Engineer: The target is a PapG chaperone-binding domain-containing protein from Serratia, possibly just one domain of it.

Target sequence: MPGGAQCVAPEVSQNICDIRKRLIELNHGRLRAEEINGNAATAQLTVVCTMPFTVPVMSADRSGDLYFNGGKQFRSELKINGVDIGTGLVVKTNSAGTPLTLTSTLAGYDGSVGEFQGSKIIIVSLP

Starting nanobody, numbered sequentially along the chain: EVQLVESGGGVVQPGGSLRLSCVASRIFSSSSIMAWYRQTPGNQRDWLATIIFEGYPSYADSVKGRFTVSRDNAKNTVYLQMNSLRPEDTALYYCRDNQNGYWGQGTLVTVSS

Computed backbone of the complex, before any changes:
Amino acid sequence: MPGGAQCVAPEVSQNICDIRKRLIELNHGRLRAEEINGNAATAQLTVVCTMPFTVPVMSADRSGDLYFNGGKQFRSELKINGVDIGTGLVVKTNSAGTPLTLTSTLAGYDGSVGEFQGSKIIIVSLP
Amino acid sequence: EVQLVESGGGVVQPGGSLRLSCVASRIFSSSSIMAWYRQTPGNQRDWLATIIFEGYPSYADSVKGRFTVSRDNAKNTVYLQMNSLRPEDTALYYCRDNQNGYWGQGTLVTVSS
Repeated sequence: MPGGAQCVAPEVSQNICDIRKRLIELNHGRLRAEEINGNAATAQLTVVCTMPFTVPVMSADRSGDLYFNGGKQFRSELKINGVDIGTGLVVKTNSAGTPLTLTSTLAGYDGSVGEFQGSKIIIVSLP
Repeated sequence: EVQLVESGGGVVQPGGSLRLSCVASRIFSSSSIMAWYRQTPGNQRDWLATIIFEGYPSYADSVKGRFTVSRDNAKNTVYLQMNSLRPEDTALYYCRDNQNGYWGQGTLVTVSS
């Protein structure tokens, strides 16, 4: 080996799948109490694989509901392409990415006042 | 402005079905979020169903499995298919543009033997 350099052949790249944005924001805006139930927000979620592949996409906790105010009533029901994110769906994609529609629909309003927010982790299962 | 007109209400026996329609006054698909509500006298409007675009419905627990919301953007129309109707479904039914905040005037559904 001239120069003492180590010759390392690169490993064949494994197919890596991920969601293009690290943070996706669903903003319901300012709502009066009577506007809360049935209010919805949408965002685009793009799934990318380095090579063409079919992967499942779902919430990490396997729940489609994001509860507010520490309760079990007032919630966001989260779906991807109309499918509950706790159930998830299988997505065919590639390096160009596949856009999906992420939706949040508010339900179970409990009469609380003030701001409400929460977060949920969405994962792409590795092949 | 957008005007929403509901139709299809009427009298039906328990266990029956009705299909409500909501036609928007403008022919275009600028509102992505449409919804159905109902109201009984002396009560606030209860949410029933929301449809985002043509394919992403959500339902209140009280109507899951019995009601189906759908949308035909070419006809600028939102539908509510109501099956297995019960007397407690008797109400004035409204559609709403939940993106822009417009209400329809309502259509009456009466479920009675």

Where is the site?

Analyst: Mostly on target strands, including Gly38 to Thr42 and Thr101 to Thr105, with helical Glu35 and loop residues Asn37, Asn81 and Gly82. All structures and binding effects here are computed predictions, not laboratory measurements. Each mutant is built on the reference, the best design so far.

Engineer: The binder's CDR2 Tyr56 packs against target Asn81, Gly82 and Thr101, and its CDR3 Arg96 forms a salt bridge with Glu35. Could p.Tyr56Thr with p.Arg96His boost affinity?

Analyst: Yes, predicted binding improves, and this becomes the reference. Thr56 keeps only Gly82, and His96 just grazes Glu35. Binder Ile52 leaves Ala40 and Thr103 for Thr42, while Asn98 trades its Gly38 hydrogen bond for packing against Asn39. These thinner contacts don't explain the gain.

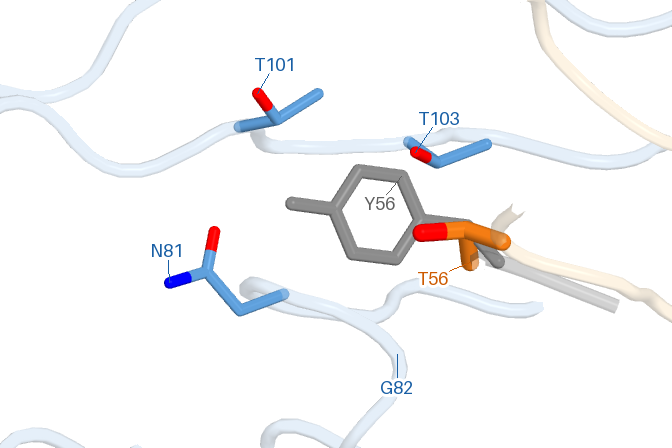
Binder p.Tyr56Thr near target Asn81, Gly82 and Thr101, with the old side chain gray, the new one orange and target residues blue. Each close-up shows one of several predicted models, with close polar atoms joined by dashes; the text counts only contacts that most of the models share.

Engineer: In the binder's CDR2, Thr50 hydrogen-bonds to the target's Gly38 backbone and Tyr59 has no steady contact; CDR3 Asn98 touches Asn39. Quick check on p.Thr50Leu, p.Tyr59Phe and p.Asn98His: gain, loss or wash?

Analyst: A large predicted loss, with no reliable placement on the target. Leucine lacks threonine's hydroxyl, a plausible cause, though the other mutations may contribute.

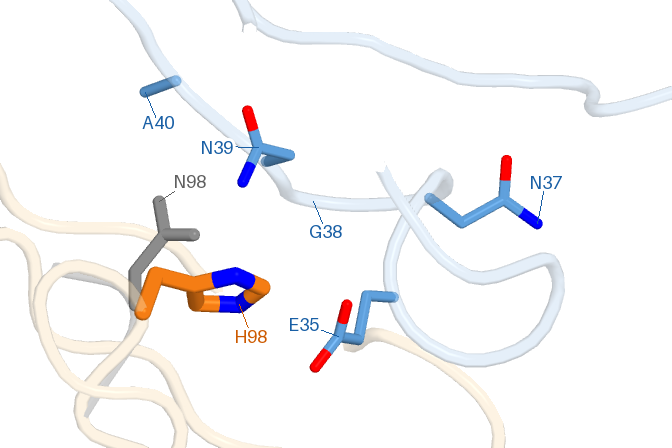
Binder p.Asn98His, overlaid on the reference pose, near target Gly38, Asn39 and Ala40.

Engineer: Binder Phe28 and Ser31 in CDR1 and Glu54 in CDR2 make no lasting target contact. Is the p.Phe28Ile, p.Ser31Asn, p.Glu54Gln mutant a stronger binder?

Analyst: No, it is predicted to be much weaker, and its position is uncertain. Contacts offer no explanation; loop shape might matter.

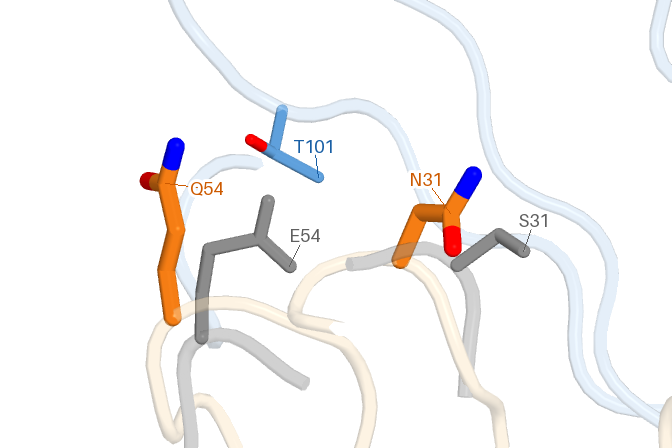
Binder p.Glu54Gln and p.Ser31Asn with target Thr101.

Engineer: The binder's CDR1 Ile33 rests on target Ala40, and CDR2 Ser58 packs against and hydrogen-bonds to Thr105. Might p.Ile33Arg with p.Ser58Pro bind more poorly?

Analyst: Yes, far poorer binding is expected, without a trustworthy pose. Arginine brings a long, charged chain to a small nonpolar contact, while proline removes a hydroxyl and constrains the backbone. Either could be responsible.

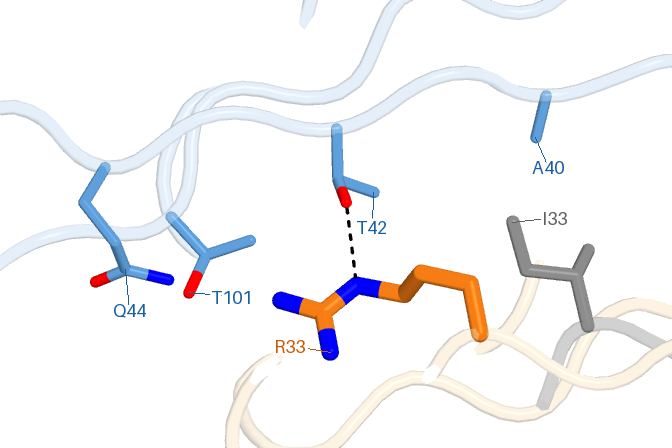
Binder p.Ile33Arg near target Ala40 and Thr42.

Engineer: Binder Ser58 bonds to target Thr105, and His96 brushes Glu35. Could p.Ser58Gln with p.His96Asn improve binding?

Analyst: No, predicted binding drops sharply and no convincing complex emerges. Glutamine can hydrogen-bond but may be too long to replace serine here.

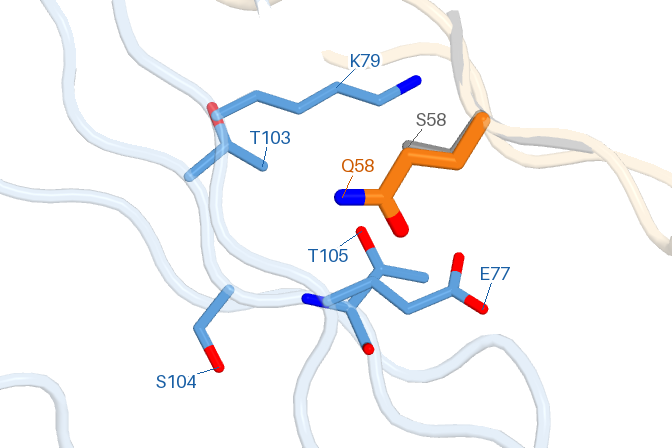
Binder p.Ser58Gln, overlaid on the reference pose, near target Lys79 and Thr105.

Engineer: In the binder's CDR2, Ile52 touches target Thr42 and Pro57's backbone hydrogen-bonds to Lys79; His96 grazes Glu35. Gain, loss or wash for p.Ile52Glu, p.Pro57Leu and p.His96Lys?

Analyst: A heavy computed loss, with the docking unresolved. Glutamate puts charge at a packing position, and leucine may loosen the backbone facing Lys79.

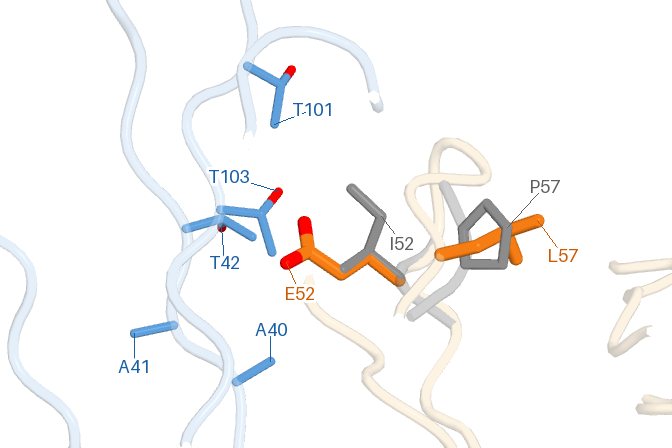
Binder p.Ile52Glu and p.Pro57Leu, overlaid on the reference pose, near target Thr42 and Thr103.

Engineer: Binder Thr50 and Ser58 hydrogen-bond to target Gly38 and Thr105, respectively. Is the p.Thr50Ile, p.Ser58Asn mutant stronger?

Analyst: No, it is modelled as far weaker, with no dependable pose. Isoleucine keeps threonine's branching but not its hydroxyl, and asparagine is larger than serine. Together these results suggest that one or both small hydroxyl residues matter.

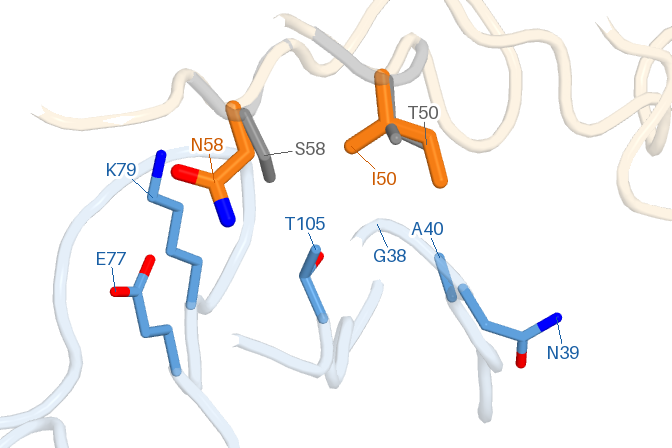
Binder p.Ser58Asn and p.Thr50Ile, overlaid on the reference pose, near target Gly38 and Thr105.

Engineer: Binder Ser31 has no steady contact, Thr56 touches target Gly82, and His96 skims Glu35. Might p.Ser31Asn, p.Thr56Tyr and p.His96Arg weaken binding?

Analyst: Yes, poorer binding is expected. Tyr56 regains Asn81 and Thr101, Arg96 recovers its salt bridge, and Asn31 makes no steady contact. Binder Ile52 returns to Ala40 and Thr103, Phe53 takes over Thr42, and Asn98 leaves Asn39. This is the starting design plus Asn31, and restoring its contacts evidently doesn't help.

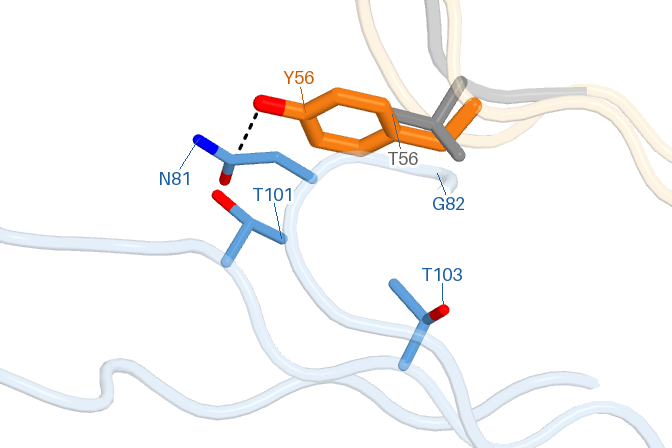
Binder p.Thr56Tyr near target Asn81, Gly82 and Thr101.

Engineer: Binder Ile33 meets target Ala40, Thr50 bonds to Gly38, and His96 barely reaches Glu35. Could p.Ile33Phe, p.Thr50Gly and p.His96Leu raise affinity?

Analyst: No, predicted affinity falls steeply, and the binder isn't placed with confidence. Glycine removes the hydrogen-bonding side chain, and phenylalanine may fit poorly against Ala40.

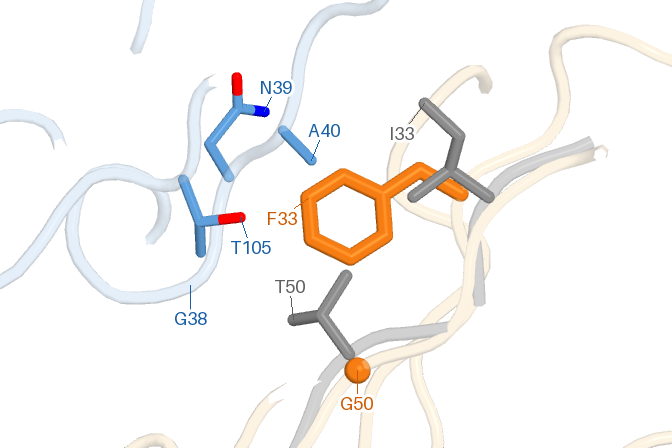
Binder p.Ile33Phe and p.Thr50Gly, overlaid on the reference pose, near target Gly38 and Ala40.

Engineer: Binder Ile33 packs against target Ala40, Tyr59 has no stable contact, and CDR3 Gly101 grazes Glu35. Gain, loss or wash for p.Ile33Val, p.Tyr59Phe and p.Gly101His?

Analyst: A large predicted loss, leaving the pose in doubt. Valine may reach Ala40 less well, or CDR3 may need glycine's flexibility.

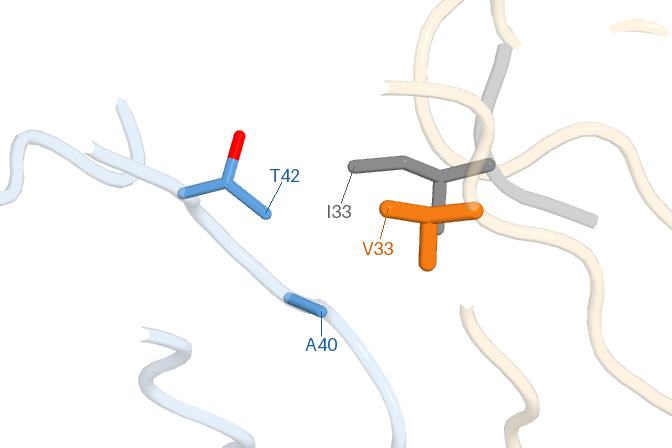
Binder p.Ile33Val near target Ala40 and Thr42.

Engineer: Binder Ile52 touches target Thr42, Thr56 touches Gly82, and CDR3 Gln99 makes no steady contact. Is the p.Ile52Val, p.Thr56Tyr, p.Gln99Val mutant stronger?

Analyst: Yes, it is predicted to be much stronger, and becomes the reference. Val52 keeps Thr42, Tyr56 again spans Asn81, Gly82 and Thr101, and Val99 has no steady contact. Binder Asp61 regains a salt bridge with Arg75, and Asn98 its bond to Gly38's backbone. The smaller valine at 52 may help the loop settle. Tyrosine alone can't take the credit, since it also appeared in a weaker mutant.

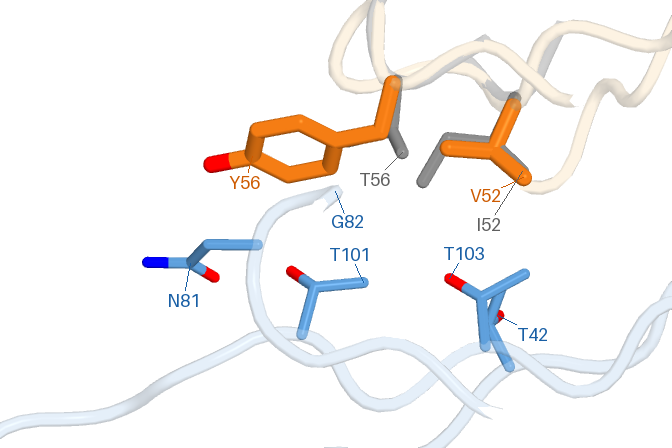
Binder p.Thr56Tyr and p.Ile52Val near target Thr42, Asn81, Gly82 and Thr101.

Engineer: Binder Thr50 and Ser58 still bond to target Gly38 and Thr105, while Gly101 now has no steady contact. Might p.Thr50Lys, p.Ser58Ala and p.Gly101Tyr bind more poorly?

Analyst: Yes, much poorer binding is expected, with no credible pose. Both hydroxyls disappear, and lysine and tyrosine add bulk. Alanine is small, so crowding at 58 can't explain every loss involving that position.

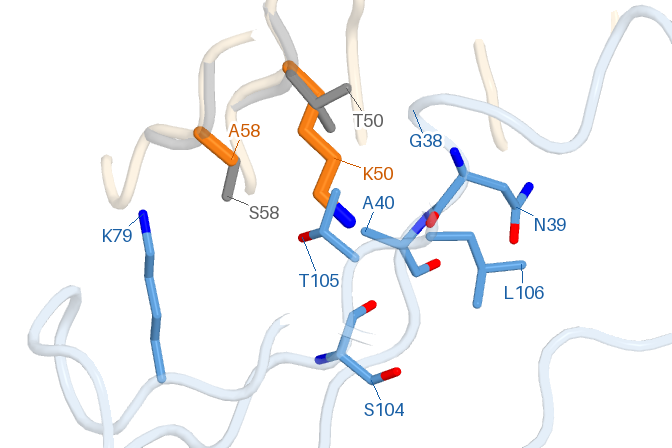
Binder p.Thr50Lys and p.Ser58Ala, overlaid on the reference pose, near target Gly38 and Thr105.

Engineer: Binder Val52 rests on target Thr42, and Tyr56 covers Asn81, Gly82 and Thr101. Could p.Val52Pro with p.Tyr56Leu tighten binding?

Analyst: No, predicted binding is far weaker and the placement unreliable. Proline may distort CDR2. Leucine loses the flat ring, though the earlier Thr56 design docked without one.

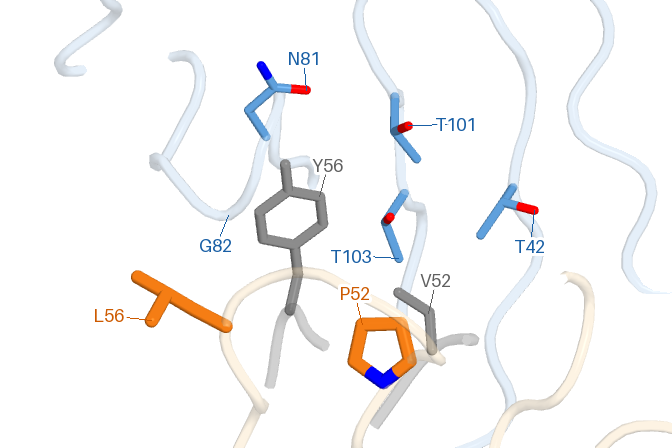
Binder p.Tyr56Leu and p.Val52Pro near target Thr42, Asn81, Gly82 and Thr101.

Engineer: Binder Ile33 contacts target Ala40, and Tyr59 now brushes Glu77. Gain, loss or wash for p.Ile33Leu with p.Tyr59His?

Analyst: A large computed loss. Leu33 still packs against Ala40, and His59 has no steady contact. So small a contact change hardly explains it; either residue might alter how the loops are supported.

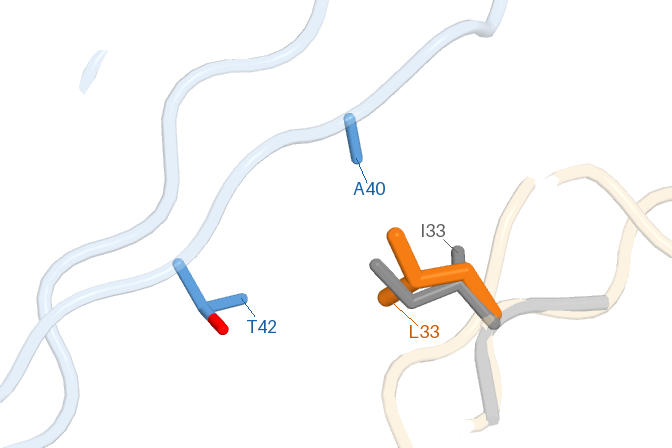
Binder p.Ile33Leu near target Ala40 and Thr42.

Engineer: Binder Ile33 touches target Ala40, Glu54 now packs against Thr101, and Pro57's backbone bonds to Lys79. Is the p.Ile33Leu, p.Glu54Asp, p.Pro57Phe mutant stronger?

Analyst: No, it is predicted to be much weaker, without a settled pose. Leu33 allowed docking before, so the shorter aspartate or the loss of proline's rigidity may add to the trouble.

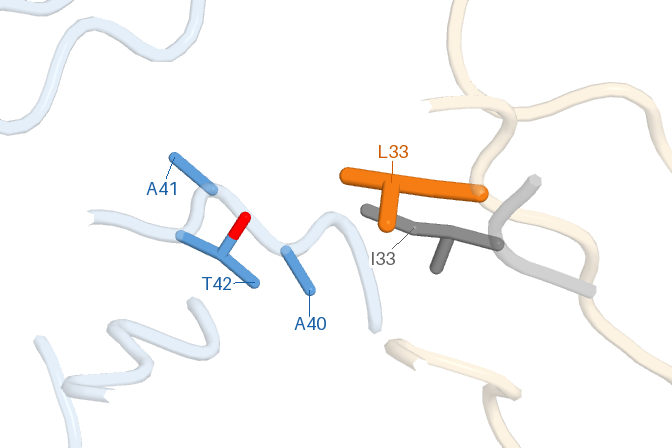
Binder p.Ile33Leu near target Ala40, Ala41 and Thr42.

Engineer: Binder Ile33 sits on target Ala40, and Tyr56 on Asn81, Gly82 and Thr101. Might p.Ile33Phe with p.Tyr56Trp bind more poorly?

Analyst: Yes, far poorer binding is expected. Trp56 keeps tyrosine's partners and Phe33 adds Asn39, but binder Asn98 loses its hydrogen bonds to Gly38 and Asn39 and its packing against Asn39. The phenyl ring may displace it.

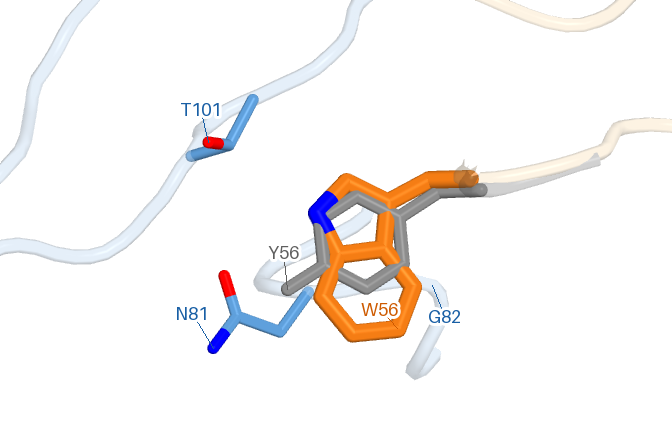
Binder p.Tyr56Trp near target Asn81, Gly82 and Thr101.

Engineer: Which design comes out best?

Analyst: The one carrying p.Ile52Val, p.Arg96His and p.Gln99Val relative to the start, with Tyr56 restored. Its interface is confidently modelled, and its predicted binding is far better than the starting design's.

Final sequence: EVQLVESGGGVVQPGGSLRLSCVASRIFSSSSIMAWYRQTPGNQRDWLATIVFEGYPSYADSVKGRFTVSRDNAKNTVYLQMNSLRPEDTALYYCHDNVNGYWGQGTLVTVSS

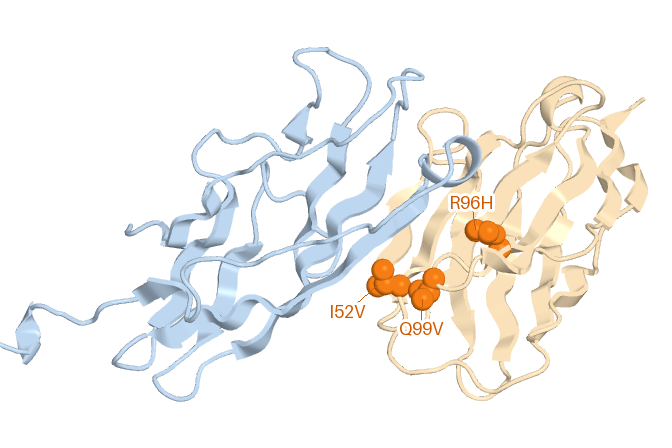
The final complex, target pale blue and binder pale orange, with side chains that differ from the start as orange spheres.

Engineer: What does this target want from a binder?

Analyst: The predictions favor short polar side chains along its strands: binder Thr50 bonding to Gly38's backbone, Ser58 to Thr105, and Asn98 to Asn39 and the backbone of Gly38 and Ala40. They favor compact, branched packing from Ile33 on Ala40 and Val52 on Thr42, with Glu54 against Thr101, Tyr56 over Asn81, Gly82 and Thr101, and Pro57's backbone facing Lys79.

In the framework, binder Tyr37 bonds to Asn37's backbone, Trp47 packs against Asn37, Gly38 and Thr105, and Asp61 pairs with Arg75 despite nearby Glu77. None of those binder positions was varied. A salt bridge from position 96 to Glu35 appears dispensable.

The predictions argue against replacing Thr50, Ser58, Pro57 or Ile33, putting charge or proline at 52, and adding bulk that disturbs Asn98. Every mutant changes several residues, so each single-position preference remains an inference.